Client: The target is an extradiol dioxygenase family protein from Flavobacteriales.

Target sequence: MENKFHVSLPCMHIEATENFYNKIIGATIGRKAKNWVDVNLFGHQITFTKSGKFNFEYPNYMFEKTVLPSFHFGVIMDKTEWNNLYEKLKAHIHIDKTLFLYDQNGEHQSYFIKDPNGYVIEFKCFSADNSIFKS

Starting binder: MTPKEKFEELKGKLKPIDSDEKTLFMLAYENGKVIDMLFVYESEGKLFLGDTNGNEEEITEEEAKDIYEEVSK

The two are predicted to dock like this:
């Protein structure tokens, strides 16, 4: 049995967040209550908990030629799922397909979307999908 | 800037996303790229206009209808 990743994140807009992840991204919705919701983001659990107003301004960093927020999360997907999701999301893309580490160990492509809370979500696909953790 | 002020600033650039009737997402486009998002949602029997910076304003059903009509042009 494979372990699953879990993260809990603050959320200003429970109803908008649930609808975005379910209807736009295509994630499934798990347990929910008035002030929290579980999202199954392609096999990993994100719990959004309603909080007061908060600021999502994180320091940026540059990775190669792309400026990224230091906080973002996402899913590593196989090429087929990654491409299918891209076609669904391409009108919503915040940062379009970008190739990182060309012709190096860890070469991958990513695209990024922004959710109603201001979180940046990365969908990543490695060029060599047989080991993402090789040393 | 309030969500209503941002809506007026982005007016003409916003396009609705096909979602359910409980939530209207609106993407602002410039040069074919998404530059912002606003959304109308219902919570506890009230309607709100929200942005991606955590700001929200309660709106009336009439205001929500006007927003929907504007972005659907």

Consultant: Every structure and binding outcome here is predicted, not measured.

Client: The first step changes the binder by Asn53Phe/Glu56Leu. Asn53 grazes target Phe54; Glu56 lies against target Met12 and hydrogen-bonds to His13. What happens?

Consultant: Predicted affinity falls, so the parent stays. The variant cannot be placed reliably, though leucine could not keep that hydrogen bond.

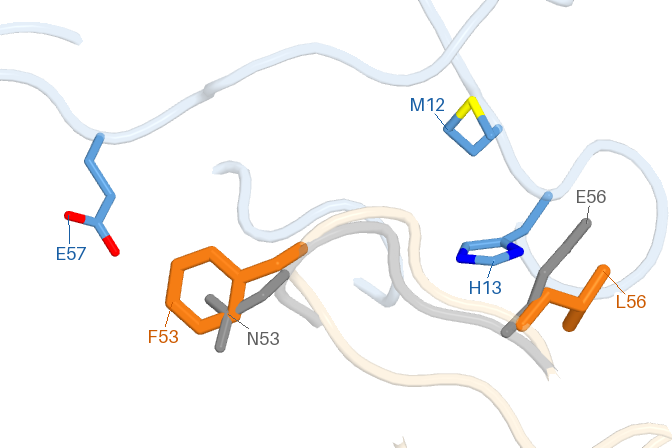
Asn53Phe/Glu56Leu, with old side chains gray, new ones orange, and target Met12, His13 and Glu57 blue. These views use one predicted model apiece and draw its polar contacts as dashes; the discussion ignores those that don't recur across predictions.

Client: And Thr52Val/Asn53Glu, in a loop? Thr52 meets target Lys114 and Pro116, with a backbone bond to Gly118.

Consultant: It scores below the parent. Valine removes a hydroxyl and glutamate adds charge, but an uncertain pose leaves the cause open.

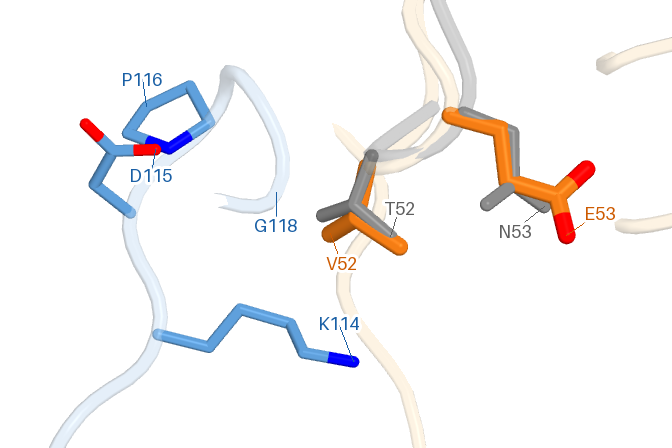
Thr52Val/Asn53Glu overlaid on the parent's pose, near target Lys114, Pro116 and Gly118.

Client: Glu44Trp/Asn55Tyr? Glu44 forms a salt bridge with target Lys34, and Asn55 hydrogen-bonds to target Lys53.

Consultant: Predicted affinity holds level, and the parent stays. Neither ring finds a lasting contact, suggesting the old polar links contribute little.

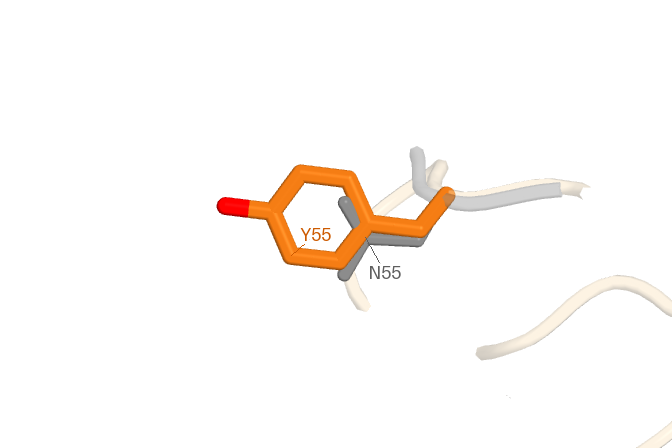
Asn55Tyr, with the parent overlaid on the new pose and no target residue nearby.

Client: What about Phe25Tyr/Tyr41Glu? Phe25 rests on target Ala16, Phe20, Ile24 and Pro116; Tyr41 covers target Ala16 and hydrogen-bonds to His13.

Consultant: The pair is computed to be unfavorable. No dependable pose emerges, but added polarity may suit this largely nonpolar patch poorly.

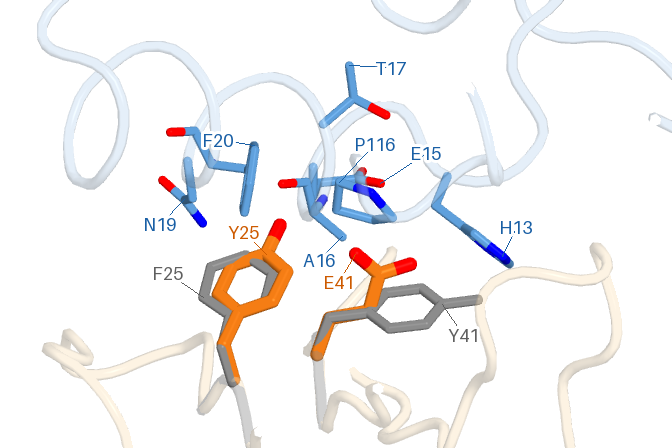
Phe25Tyr/Tyr41Glu overlaid on the parent's pose, near target His13, Ala16 and Phe20.

Client: Lys33Gln/Val34Thr, on strand 3? Lys33 has no stable partner, while Val34 leans on target His92.

Consultant: It scores about even and is not kept. Its placement is uncertain, so the contacts offer no explanation.

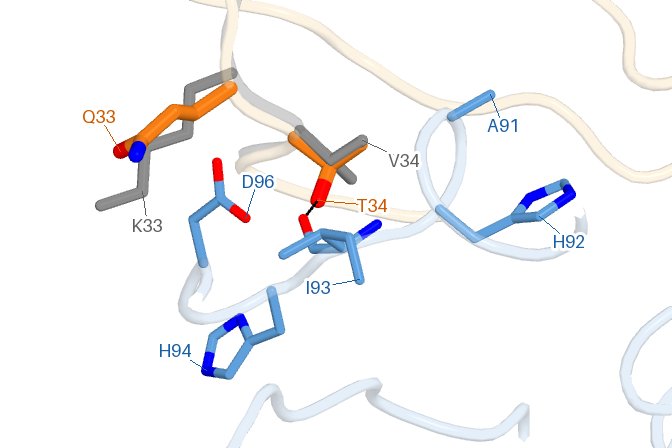
Lys33Gln/Val34Thr beside target His92, Ile93 and Asp96.

Client: Asp20Glu/Asn55Asp? Asp20 brushes target Asn19 and Lys23, and Asn55 has its bond to target Lys53.

Consultant: Predicted affinity rises, making this the parent. Binder Asp55 forms a salt bridge with target Lys53, while Glu20 has no steady partner. Charge pairing is a plausible reason, although neither change is tested alone and other contacts shift too.

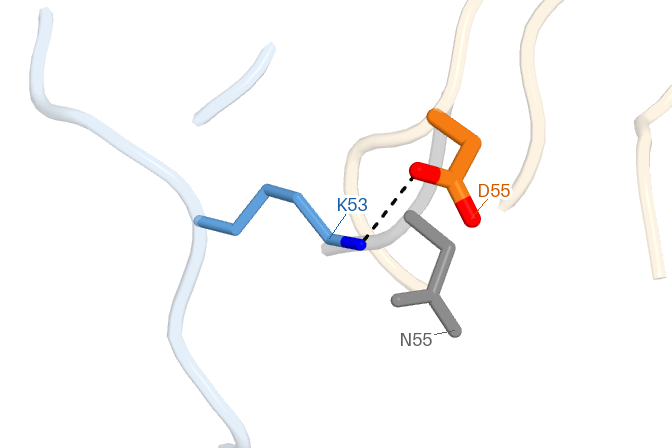
Asn55Asp beside target Lys53.

Client: Phe39Thr/Asp51Leu? Phe39, on strand 3, sits against target His13, Ala16 and Pro116; Asp51's backbone bonds to that histidine.

Consultant: This scores far below the parent, with no reliable pose. Small, polar threonine probably cannot replace the ring's packing, though Asp51Leu may contribute.

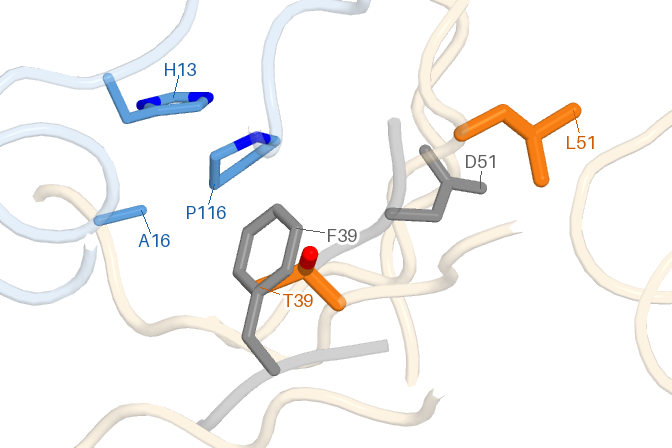
Phe39Thr/Asp51Leu near target His13, Ala16 and Pro116.

Client: How about Val34Thr/Phe39Leu? It replaces the same ring, and Val34 now only skims target Ala91 and Ile93.

Consultant: Predicted affinity falls sharply, and the pose is again uncertain. Val34Thr belonged to a neutral pair earlier, so suspicion rests on losing the ring.

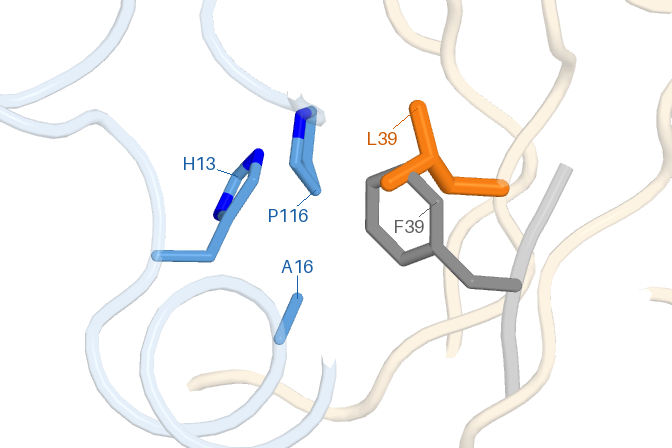
Phe39Leu near target His13, Ala16 and Pro116.

Client: Ala64Lys/Ile67Leu? Both sit in helix 2, without stable target contacts.

Consultant: The pair is computed to be favorable and carries forward. Neither new residue engages the target, but binder Val34 gains packing against target His92 and a backbone bond to Ile93, and binder Tyr29 settles against target Ala91. Any effect is presumably indirect.

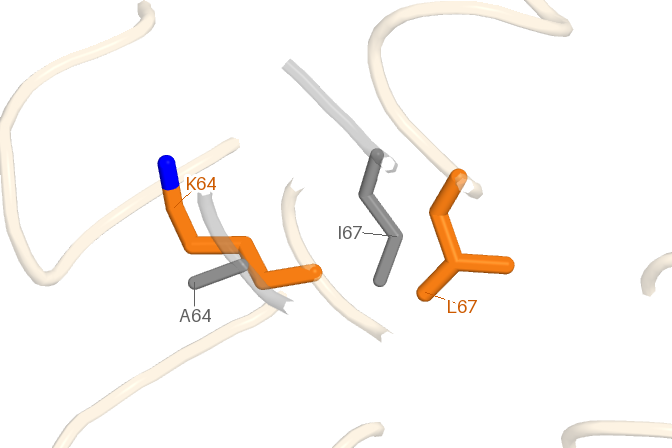
Ala64Lys/Ile67Leu, with no target residue nearby.

Client: Lys33Arg/Phe39Leu? Lys33 now touches target Ile93 and pairs with Asp96; Phe39 still spans target His13, Ala16 and Pro116.

Consultant: It scores below the parent. Arginine keeps the salt bridge and adds target His94, but leucine reaches only Pro116. That again suggests the ring matters, though several polar links elsewhere also disappear.

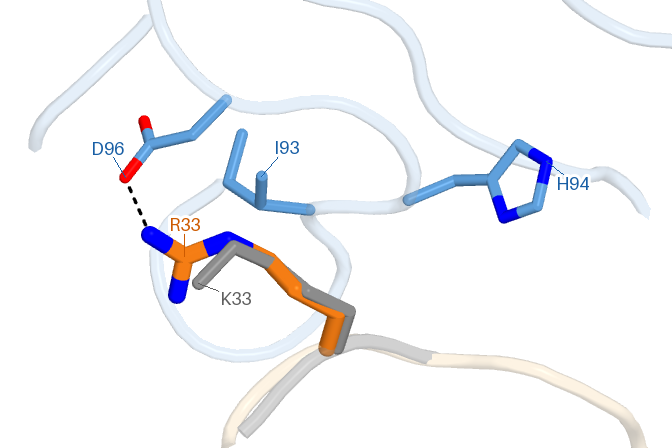
Lys33Arg beside target Ile93, His94 and Asp96.

Client: Lys33His/Asn53Tyr? Lys33 has that same salt bridge, and Asn53 lightly touches target Met12 and Lys53.

Consultant: This is computed to be strongly unfavorable. Both new rings make only glancing contacts. Histidine, shorter and mostly uncharged, loses the bridge to target Asp96, which may explain part of the drop.

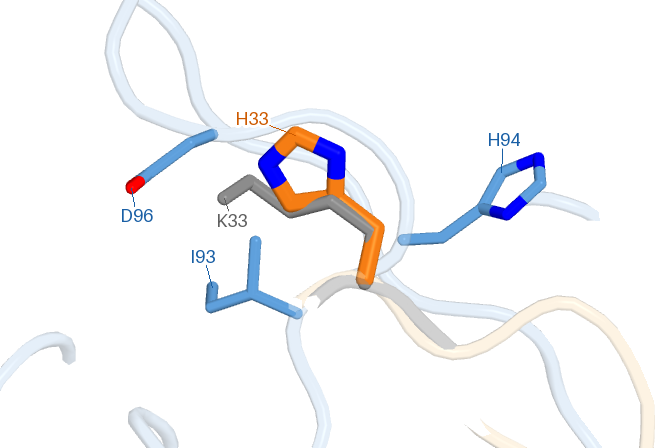
Lys33His beside target Ile93, His94 and Asp96.

Client: Glu42Leu/Glu44Leu? Glu42 grazes target Glu15, and Glu44 pairs with target Lys34 from a loop.

Consultant: Predicted affinity falls. Leu42 still only grazes, and Leu44 loses the salt bridge. Losing it in the Glu44Trp step cost nothing evident, so the contacts do not fully explain this.

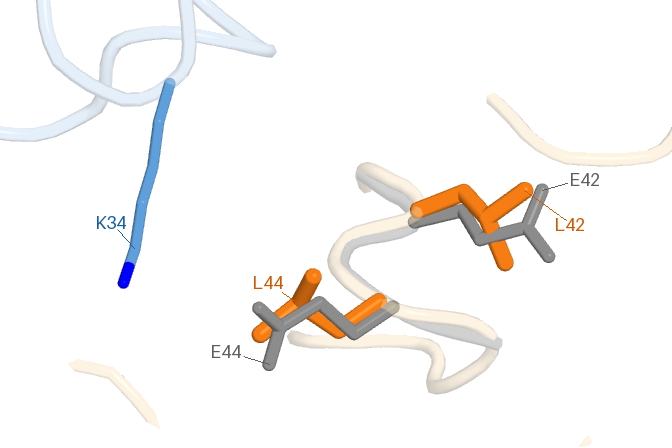
Glu42Leu/Glu44Leu near target Lys34.

Client: Val34Pro/Glu56Phe? Val34 touches target His92 and Ile93, with backbone bonds to Ile93 and His94. Glu56 now just brushes target His13.

Consultant: Predicted affinity is essentially unchanged, and the parent stays. Proline, lacking an amide hydrogen, keeps only the Ile93 packing, while phenylalanine settles against His13. Gain and loss may cancel.

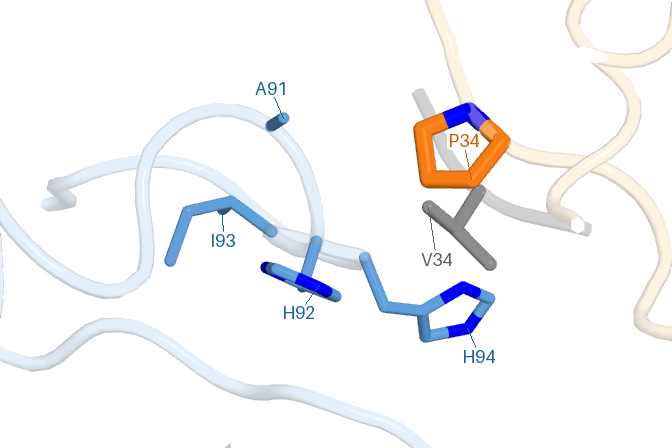
Val34Pro beside target His92, Ile93 and His94.

Client: Ile17Met/Tyr41Val? Ile17 contacts target His92; Tyr41 covers target His13 and Ala16, hydrogen-bonding to the histidine.

Consultant: It scores far below the parent. Methionine adds target Phe20 and Ile24, and valine keeps the packing but loses the hydrogen bond. Bonds from binder Val34, Ser43 and Asp51 also vanish, so the extra nonpolar contact seemingly cannot make up for them.

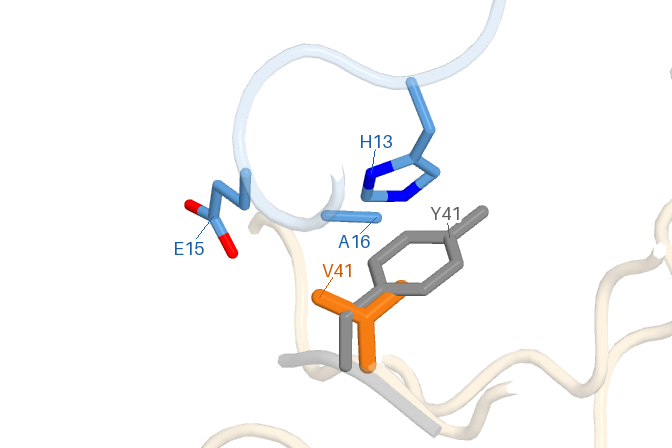
Tyr41Val near target His13, Glu15 and Ala16.

Client: Tyr29Val/Thr52Phe? Tyr29 touches target Ala91 and bonds to its backbone; Thr52 rests on target Pro116.

Consultant: Predicted affinity falls steeply. Phenylalanine spreads over target Lys114, Pro116 and Gly118, but valine loses Ala91, and binder Val34 lets go of target His92 and Ile93. Loosening the hold on that loop is a likely cause, though either change could be responsible.

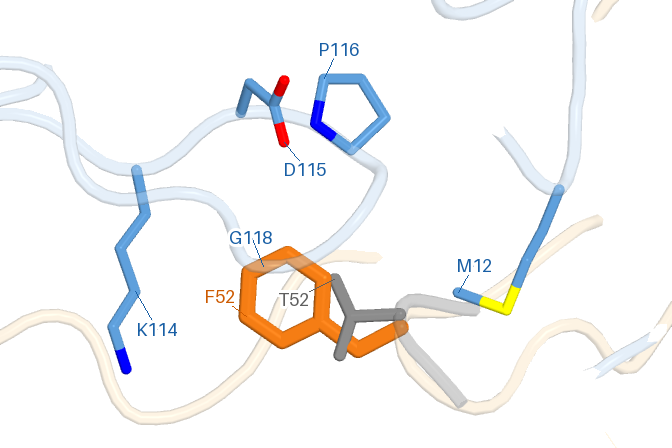
Thr52Phe near target Lys114, Pro116 and Gly118.

Client: Ile17Asn/Asp18Phe, on strand 1? Ile17 lies against target His92, and Asp18 has no lasting contact.

Consultant: This scores above the parent and is kept. Asparagine retains the His92 contact and adds a hydrogen bond to it, while phenylalanine lies on target Lys23 and Ile24. Both could help: histidine welcomes a polar partner, and a ring suits isoleucine and lysine's hydrocarbon stem.

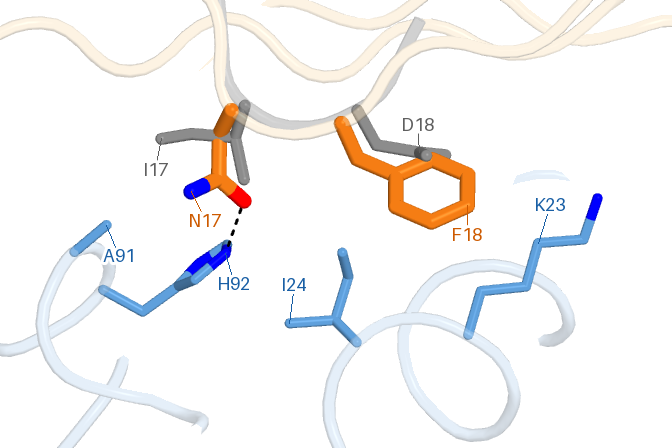
Ile17Asn/Asp18Phe near target Lys23, Ile24 and His92.

Client: Which design is best overall?

Consultant: That one, combining Ile17Asn/Asp18Phe/Asp20Glu/Asn55Asp/Ala64Lys/Ile67Leu. It scores far above the start, with a confidently predicted interface.

Final binder: MTPKEKFEELKGKLKPNFSEEKTLFMLAYENGKVIDMLFVYESEGKLFLGDTNGDEEEITEEEKKDLYEEVSK

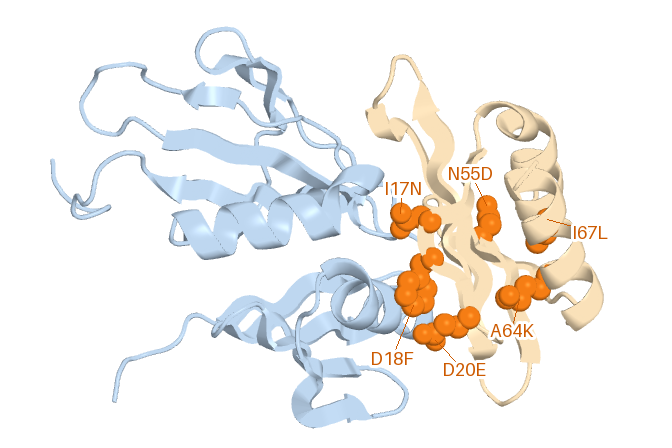
The final complex, with the target pale blue, the binder pale orange and changed side chains as orange spheres.

Client: So what does this target want from a binder?

Consultant: The predictions favor an aromatic center: binder Phe25 on target Phe20 and Ile24, Phe39 across target His13, Ala16 and Pro116, and Tyr41 hydrogen-bonded to target His13. Binder Met37 and Phe18 extend the nonpolar surface.

Around it, they favor hydrogen bonds to the target's Ala91 to His94 stretch, from binder Asn17, Tyr29 and the Val34 backbone. Acidic side chains face target lysines: Asp55 at Lys53, Glu20 at Lys23 and, apparently less important, Glu44 at Lys34.

They argue against shrinking the rings at binder positions 29, 39 and 41, or trading hydrogen bonds for bulk, and every step replacing binder Asn53 also scores lower. Since the changes all come in pairs, each single-position preference remains an inference.